# Designing an antibody Fv against Alvin_2866

The target, bacterial UPF0250 protein Alvin_2866: MSDQTETLMTFPCRFAVKAMGPAGRGLEAVVVEIVSRHAEGVDETAISVRESRGGKWIAVTLTFEAHSKPQLDAIYQELSAHELVAWAL

The starting Fv: VH: QVQLQQPGSELVRPGASVKLSCKASGYTLTGKEIHWVKQRPGQGLEWIGNIFSSNGDTNYNEKFKRKATLTVDTSSNTAYMELSSLTSEDSAVYFCTVRSLAYWGQGTSVTVSS VL: DVVMTQTPLSLPVSLGDQASISCRSSQSLVDSDGSSRLHWYLQKPGQSPKLLIYKVSIRLSGVPDRFSGSGSGTDFTLKISRVEAEDLGVYFCSQDLTDPITFGGGTKLEIK

This is the structural model for those sequences.
Amino acid sequence: MSDQTETLMTFPCRFAVKAMGPAGRGLEAVVVEIVSRHAEGVDETAISVRESRGGKWIAVTLTFEAHSKPQLDAIYQELSAHELVAWAL
Amino acid sequence: QVQLQQPGSELVRPGASVKLSCKASGYTLTGKEIHWVKQRPGQGLEWIGNIFSSNGDTNYNEKFKRKATLTVDTSSNTAYMELSSLTSEDSAVYFCTVRSLAYWGQGTSVTVSS
Amino acid sequence: DVVMTQTPLSLPVSLGDQASISCRSSQSLVDSDGSSRLHWYLQKPGQSPKLLIYKVSIRLSGVPDRFSGSGSGTDFTLKISRVEAEDLGVYFCSQDLTDPITFGGGTKLEIK
């Protein structure tokens, strides 16, 4: 195989962002809104939600088409700043 | 810029307790998860646990459940870890971290000396 | 607990060399979304660890493109295509799929 093959993302690609925060506070909508500010054609039904730590917390995963590293960085910057997002990575 | 300020060192006696601070600037701890990590020379990194600042919920590594107590004071934007019943095994550098271990304080070197 | 095994423990290099660091987990790190929750840190002498790469291959902002990560499941590799002096230090892999969060034992990248 080519020695120049890197493990870098090749854009465009399907990318899943995951954010965790308190249940019942609308974190799902926050994730969709933030990602939609930076990405076109976000399918709101491509969201999944799992309960964590006894149901008080949720992990929200939204899969979308990512087009660049700066786009991903901007999404994570906004997620990490939002008060309902305990962490995102 | 996110900065997590920790005191550089603490010298403590065996059997005592110490409360380590982690003050955030450029980053609001409200609603955030704060983690703590121990590093001894030659032992690598050990995750101690985390605290959710919104309600004080904690999750501890079983190894540290009877050693460490995590708290957070959102009004001062400061997280704390108290280590109790100190022994020489507790001599280490202790880091606070935020954003899924992406941003780390510079660590507090705790020395337990008899 | 998920055990993270790094090899080598020490990796002496000359500046400009390629470096390759291995991390193996005792369990699969694949999350429900298909991504693997394996992350790489660099701790330079006298400093705290800094996140370099998250979820196997995604560089944090500001990390040079000479760093690349690969792997899946339980076997992961960090490569540095041309080592520079600023790259020297101890590299750790970590997993955050399963509590407790666990780290590899570290690989010291140092000058021959």

Numbering runs sequentially along each chain. Binder residues are labelled VH or VL, and all others belong to the target.

The site includes strands carrying Lys18, Trp57 and Trp87, a helix carrying Tyr76 and Ser80, and loop residues such as Met9 and Arg53. All structures and outcomes here are computed, with a prediction of the interface standing in for any assay. Each variant is built on the best design so far, called the parent.

## 1. VH D57N and VL D31A/D33M/R59Y

VH Asp57 hydrogen-bonds to Trp57. VL Asp31 forms a salt bridge with Lys18, VL Asp33 contacts Ala16 and Thr61, and the VL Arg59 backbone bonds to Lys69. True or false: these mutations would impair recognition?

Result: True, severely so in the prediction, which finds no reliable pose. Removing three acids from a site rich in basic residues may be responsible.

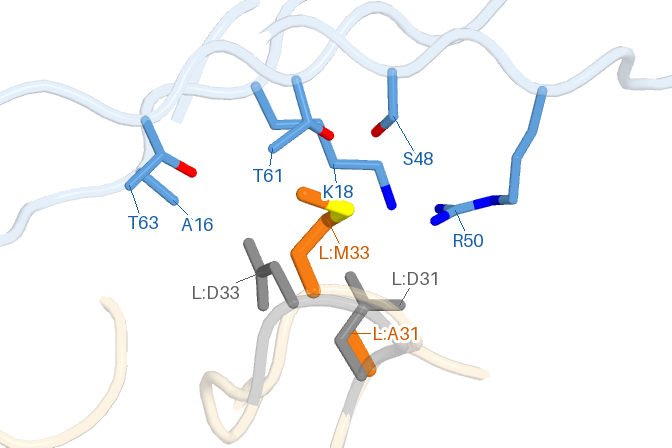
VL D33M/D31A overlaid on the parent's pose near Ala16, Lys18 and Thr61, with old side chains gray, new ones orange and target residues blue. In every panel, a dashed line is a polar contact in that particular model; a bond that most other predictions lack is treated as absent in the text.

## 2. VH S54I/R99N and VL I58W

VH Ser54 grazes Trp57, VH Arg99 lies against Tyr76 and Ser80, and VL Ile58 contacts Met9 and Phe15. Can this variant out-bind the parent?

Result: Yes, it is predicted to, and it becomes the parent. VL Trp58 reaches Met9, Phe11, Cys13, Phe15 and Leu72. VH Asn99 bonds to the Ala88 backbone, and VH Ile54 brushes Pro22 and Arg25. Fuller coverage of a hydrophobic patch plausibly helps, although the three mutations share the credit.

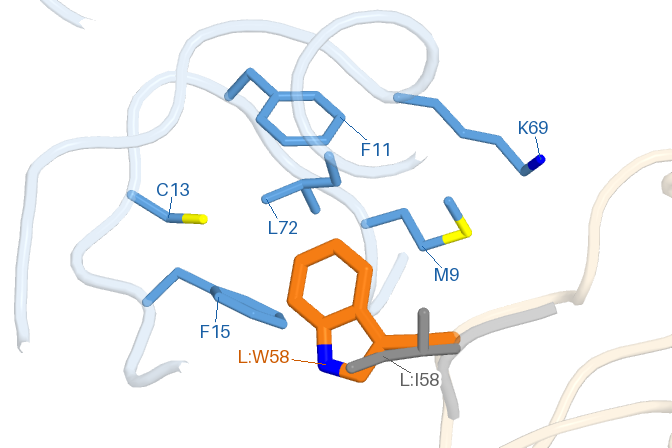
VL I58W among Met9, Phe11, Cys13, Phe15 and Leu72.

## 3. VL D31A/D99T

VL Asp31 pairs with Lys18, and VL Asp99 with Arg53. How well does the Fv bind after these mutations?

Result: Probably far less well, as the model cannot place it confidently. Neither replacement can form a salt bridge, a likely cause.

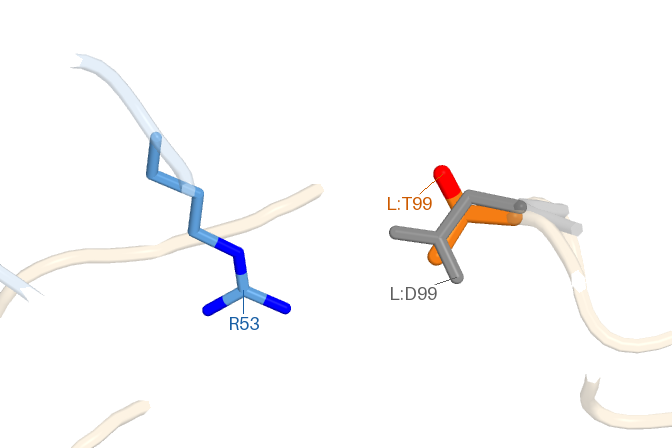
VL D99T near Arg53, overlaid on the parent's pose.

## 4. VH E33Y/F52W and VL D33A

VH Glu33 pairs with Arg53 and hydrogen-bonds to Ala86 and Trp87. VH Phe52 rests on Trp57 and Ala86, and VL Asp33 on Ala16 and Thr61. Would these mutations disrupt binding?

Result: Yes, predicted binding is badly disrupted, with no dependable pose. Two acids are lost, and the larger rings may crowd the interface.

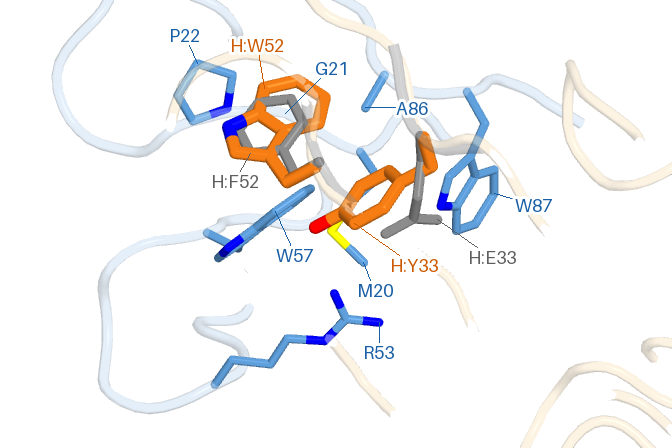
VH E33Y/F52W near Arg53, Trp57 and Trp87, overlaid on the parent's pose.

## 5. VH K32S/F52K/N99R and VL W58I

VH Lys32 bonds to the backbone of Ser80, His82 and Val85. VH Phe52 contacts Trp57 and Ala86, VH Asn99 bonds to Ala88, and VL Trp58 covers the Phe15 patch. Is this variant worse at binding?

Result: Yes, it is predicted to be far worse, and its pose is uncertain. Serine is probably too short to replace the lysine's bonds, and two mutations from variant 2 are also undone.

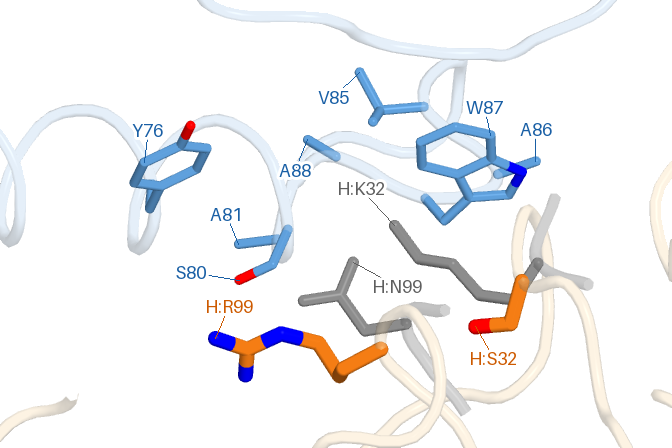
VH N99R/K32S near Ser80, Val85 and Ala88, overlaid on the parent's pose.

## 6. VL L60A

VL Leu60 only brushes Lys69. Which binds more strongly, variant or parent?

Result: The variant appears stronger in the model and is carried forward. VL Ala60 still just reaches Lys69, while VL Lys55 gains a hydrogen bond to the Leu89 backbone. The smaller side chain may let the loop settle differently.

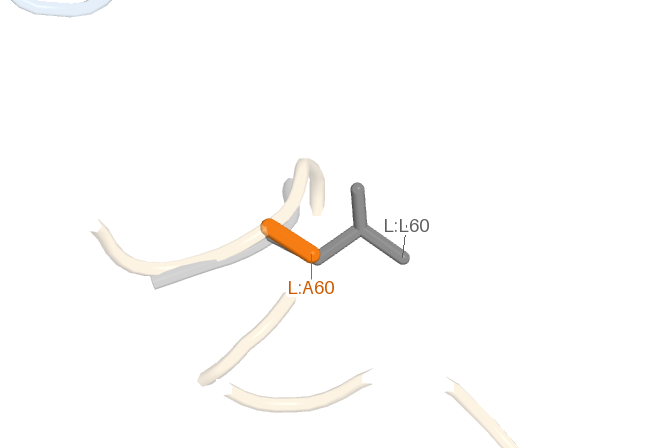
VL L60A, with no target residue close enough to draw.

## 7. VH T58S and VL S57T/W58R/S61W

VH Thr58 has no lasting contact. VL Ser57 grazes Met9, VL Trp58 covers the Phe15 patch, and VL Ser61 skims Lys69 and Asp73. True or false: recognition would suffer?

Result: True, predicted recognition falls sharply and no clear pose emerges. Placing a charged arginine on the hydrophobic patch is the leading suspect.

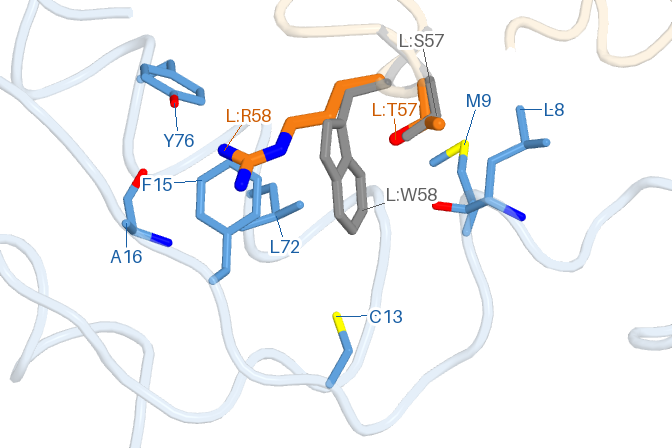
VL W58R/S57T near Met9, Phe15 and Leu72, overlaid on the parent's pose.

## 8. VL D33R/H39K/S57G/A60G

VL Asp33 contacts Ala16 and Thr61. VL His39, VL Ser57 and VL Ala60 lightly touch Leu89, Met9 and Lys69, respectively. Can this variant out-bind the parent?

Result: No, it falls far short in the prediction, without a settled pose. The added positive charge may repel this basic surface, and two glycines may loosen CDR-L2.

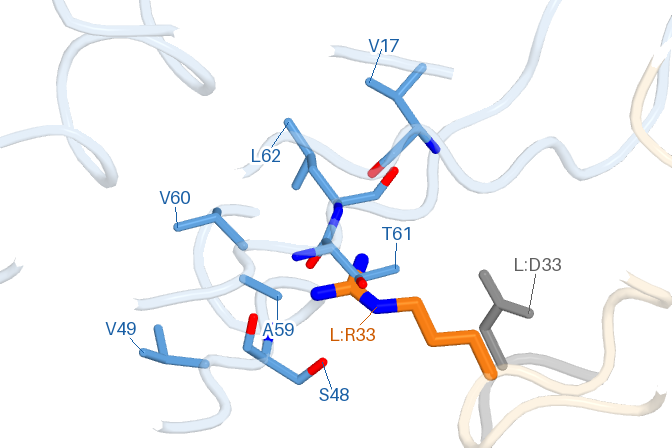
VL D33R near Val17 and Thr61, overlaid on the parent's pose.

## 9. VH F52K/D57E and VL R59E

VH Phe52 rests on Trp57 and Ala86, VH Asp57 now pairs with Lys56, and VL Arg59 contacts Met9. How well does this variant bind?

Result: Probably much less well, with no trustworthy pose. The charge reversal at VL 59, near Glu6, could contribute, but the contacts do not settle the cause.

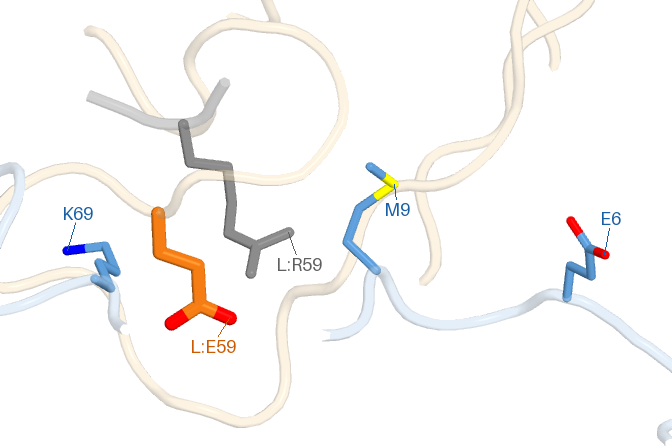
VL R59E near Glu6, Met9 and Lys69.

## 10. VH K32D and VL S57W

VH Lys32 bonds to the backbone around the end of the Ser80 helix, and VL Ser57 grazes Met9. Would these mutations disrupt binding?

Result: Yes, heavily in the model, which leaves the placement unresolved. Backbone carbonyls at a helix end suit a positive hydrogen-bond donor, which aspartate is not. The bulky tryptophan may also interfere.

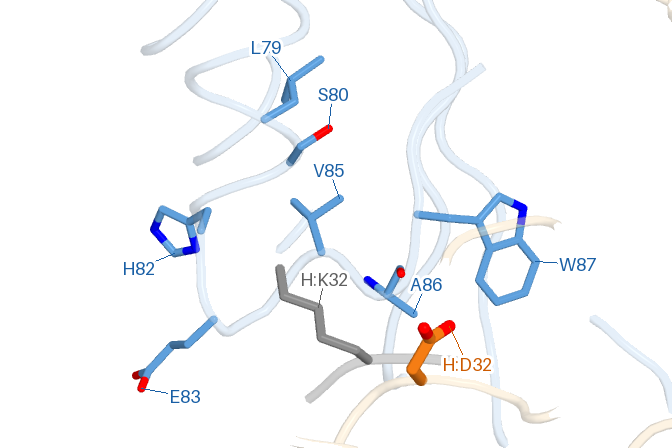
VH K32D near Ser80, His82 and Val85.

## 11. VH F52Y/N99T/S100R and VL S32G

VH Phe52 contacts Trp57 and Ala86, VH Asn99 bonds to Ala88, and VH Ser100 lies against Trp87 and Leu89. VL Ser32 brushes Arg50. Is this variant worse at binding?

Result: No, predicted binding is comparable, and the parent stays. VH Tyr52 and VL Gly32 keep the old contacts, VH Thr99 loses the hydrogen bond, and VH Arg100 retains Trp87. These positions seem to allow some variation, unless gains and losses cancel.

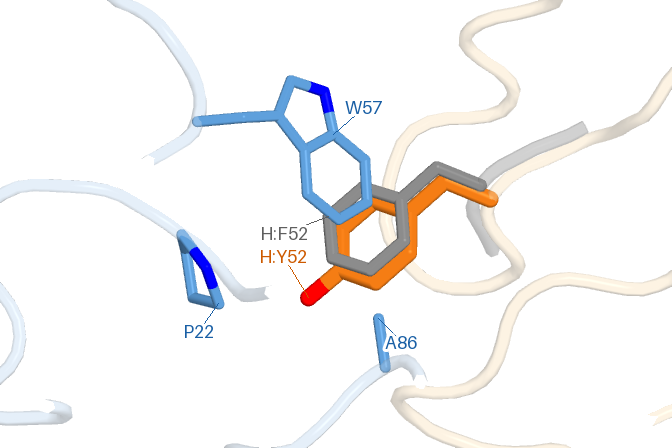
VH F52Y beside Pro22, Trp57 and Ala86.

## 12. VL R37Y

VL Arg37 contacts Trp87 and bonds to the Leu89 backbone, but sits near the like-charged Lys18. Which binds more strongly, variant or parent?

Result: The parent, according to the prediction. VL Tyr37 and VL His39 lie against Leu89, but the hydrogen bond is gone, and both VL 37 and VH Ser100 lose Trp87. Those losses apparently outweigh any relief from repulsion.

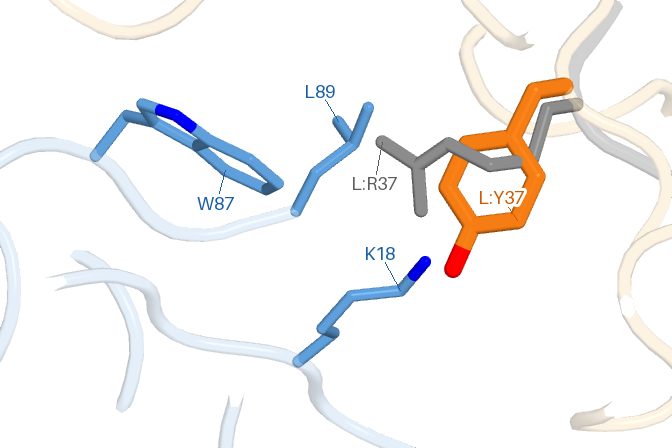
VL R37Y near Lys18, Trp87 and Leu89.

## 13. VH K32I/N59D and VL Y54K

VH Lys32 bonds to the backbone of Ser80, His82 and Val85, and VH Asn59 grazes Arg53. The framework residue VL Tyr54 rests on Tyr76 and Leu89. True or false: recognition would be impaired?

Result: True, the model predicts a large loss and no convincing pose. Isoleucine cannot make the lysine's hydrogen bonds, and lysine probably replaces the aromatic ring poorly.

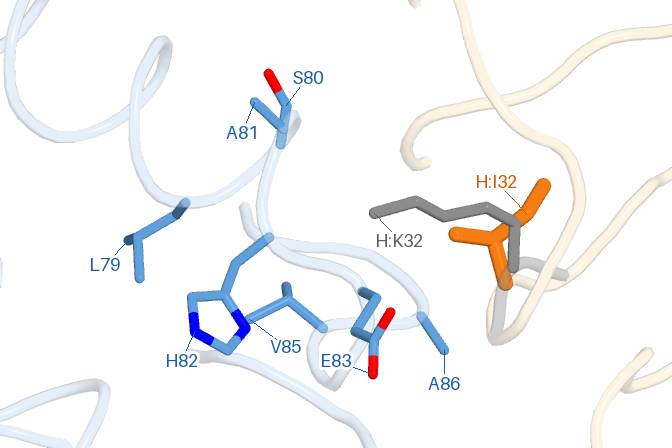
VH K32I near Ser80, His82 and Val85, overlaid on the parent's pose.

## 14. VH G31V/Y103G

VH Gly31 skims Glu83, Val85 and Ala86, while VH Tyr103 just reaches Ser80. Can this variant out-bind the parent?

Result: No, it is predicted to fall far short, with its pose in doubt. Such light contacts do not explain the drop, so altered loop shape may be involved.

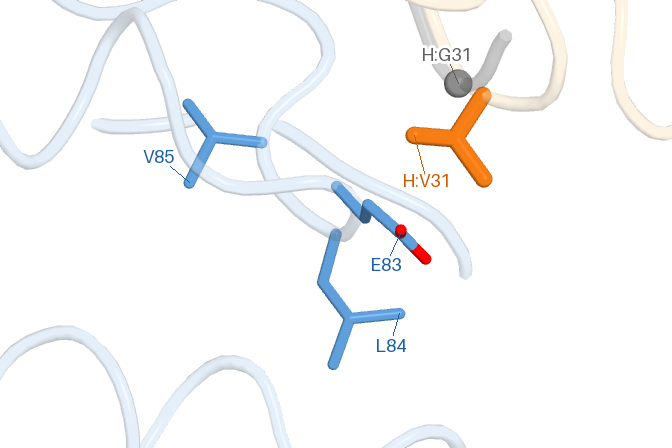
VH G31V near Glu83, Leu84 and Val85.

## 15. VH D57N and VL D31N/Y54S/S57R

VH Asp57 pairs with Lys56, and VL Asp31 with Lys18. VL Tyr54 contacts Tyr76 and Leu89, and VL Ser57 grazes Met9. How well does this variant bind?

Result: Probably far less well, since no firm pose is found. The amides keep the acids' shape without their charge, so two salt bridges presumably go along with the tyrosine's packing.

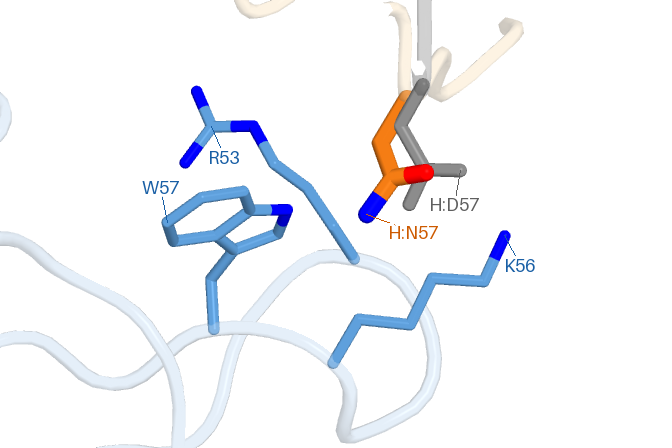
VH D57N near Arg53, Lys56 and Trp57.

## 16. VH T58V/N99D and VL S32E/Y54H

VH Thr58 makes no consistent contact, and VH Asn99 bonds to the Ala88 backbone. VL Ser32 brushes Arg50, and VL Tyr54 rests on Tyr76 and Leu89. Would these mutations disrupt binding?

Result: Yes, predicted binding drops steeply, leaving no credible pose. Aspartate may be unwelcome against the backbone, and histidine may cover Tyr76 and Leu89 poorly.

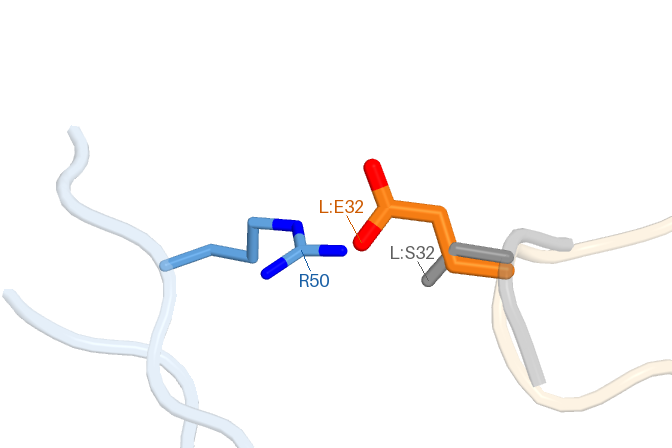
VL S32E near Arg50, overlaid on the parent's pose.

## 17. VH F52K/N55D

VH Phe52 contacts Trp57 and Ala86, while VH Asn55 lightly touches Lys56 and Trp57. Is this variant worse at binding?

Result: No, it is predicted to be better and becomes the parent. VH Asp55 forms a salt bridge with Lys56, a plausible source of the gain. VH Lys52 keeps Trp57, and VH Glu33 now lies against Ala86. VH F52K also appeared in variants 5 and 9, so its companions evidently matter.

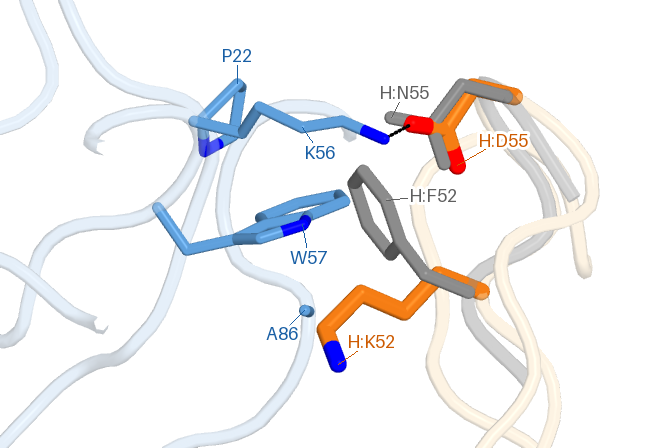
VH F52K/N55D near Lys56, Trp57 and Ala86.

## 18. VH K52R/D57E and VL S36N/D96E

VH Lys52 rests on Trp57, and VH Asp57 pairs with Lys56. VL Ser36 and VL Asp96 have no regular contacts. Which binds more strongly, variant or parent?

Result: The variant appears stronger in the model and is kept. VH Glu57 bridges both Arg53 and Lys56 and hydrogen-bonds to Trp57. VH Arg52 lies against Trp57 and, despite the like charge, Arg53. VL Glu96 grazes Trp87, which VH Asn99 gains and VL Arg37 loses, while VL Asn36 stays clear. Glutamate's reach may help here, though variant 9 shows it is no guarantee.

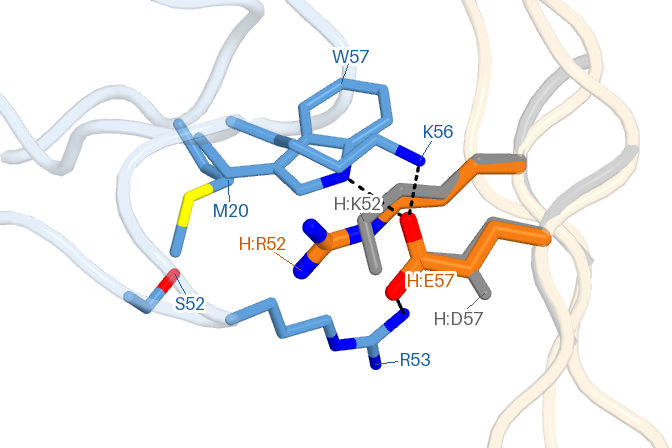
VH D57E/K52R near Arg53, Lys56 and Trp57.

## The best design

Variant 18 is the overall best, with a confidently modelled interface and far better predicted binding than the start. It carries VH F52R/S54I/N55D/D57E/R99N and VL S36N/I58W/L60A/D96E.

Its sequence: VH: QVQLQQPGSELVRPGASVKLSCKASGYTLTGKEIHWVKQRPGQGLEWIGNIRSIDGETNYNEKFKRKATLTVDTSSNTAYMELSSLTSEDSAVYFCTVNSLAYWGQGTSVTVSS VL: DVVMTQTPLSLPVSLGDQASISCRSSQSLVDSDGSNRLHWYLQKPGQSPKLLIYKVSWRASGVPDRFSGSGSGTDFTLKISRVEAEDLGVYFCSQELTDPITFGGGTKLEIK

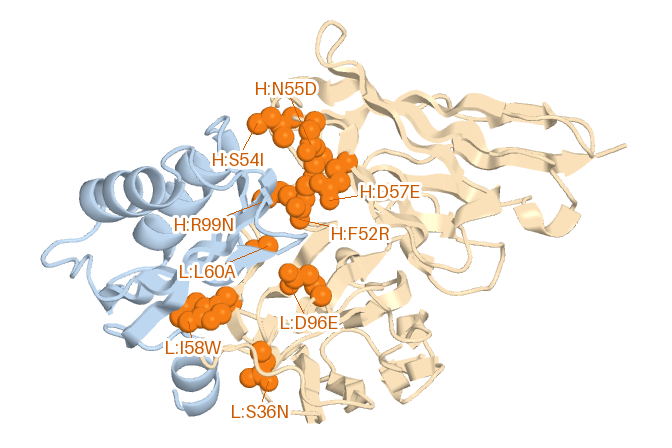
The final complex, with the target pale blue, the binder pale orange and side chains that differ from the start as orange spheres.

## What this target wants

The predictions favor acids that meet specific basic residues: VH Asp55 and VH Glu57 at Lys56 and Arg53, and VL Asp31 at Lys18. They favor aromatic rings on hydrophobic surfaces, with VL Trp58 on the Phe15 patch and VL Tyr54 on Tyr76 and Leu89. They also favor hydrogen bonds to the target's backbone from VH Lys32, VH Glu33, VH Asn99 and VL Lys55. VH 52 accepts aromatic or long basic side chains against Trp57, depending on context, and VL 60 does better with alanine than leucine.

The predictions argue against neutralizing the paired acids, replacing VH Lys32, putting charge on the hydrophobic surfaces, or exchanging VL Arg37 for tyrosine. Only the preferences at VL 37 and VL 60 rest on single mutations, and the others are inferred from combinations.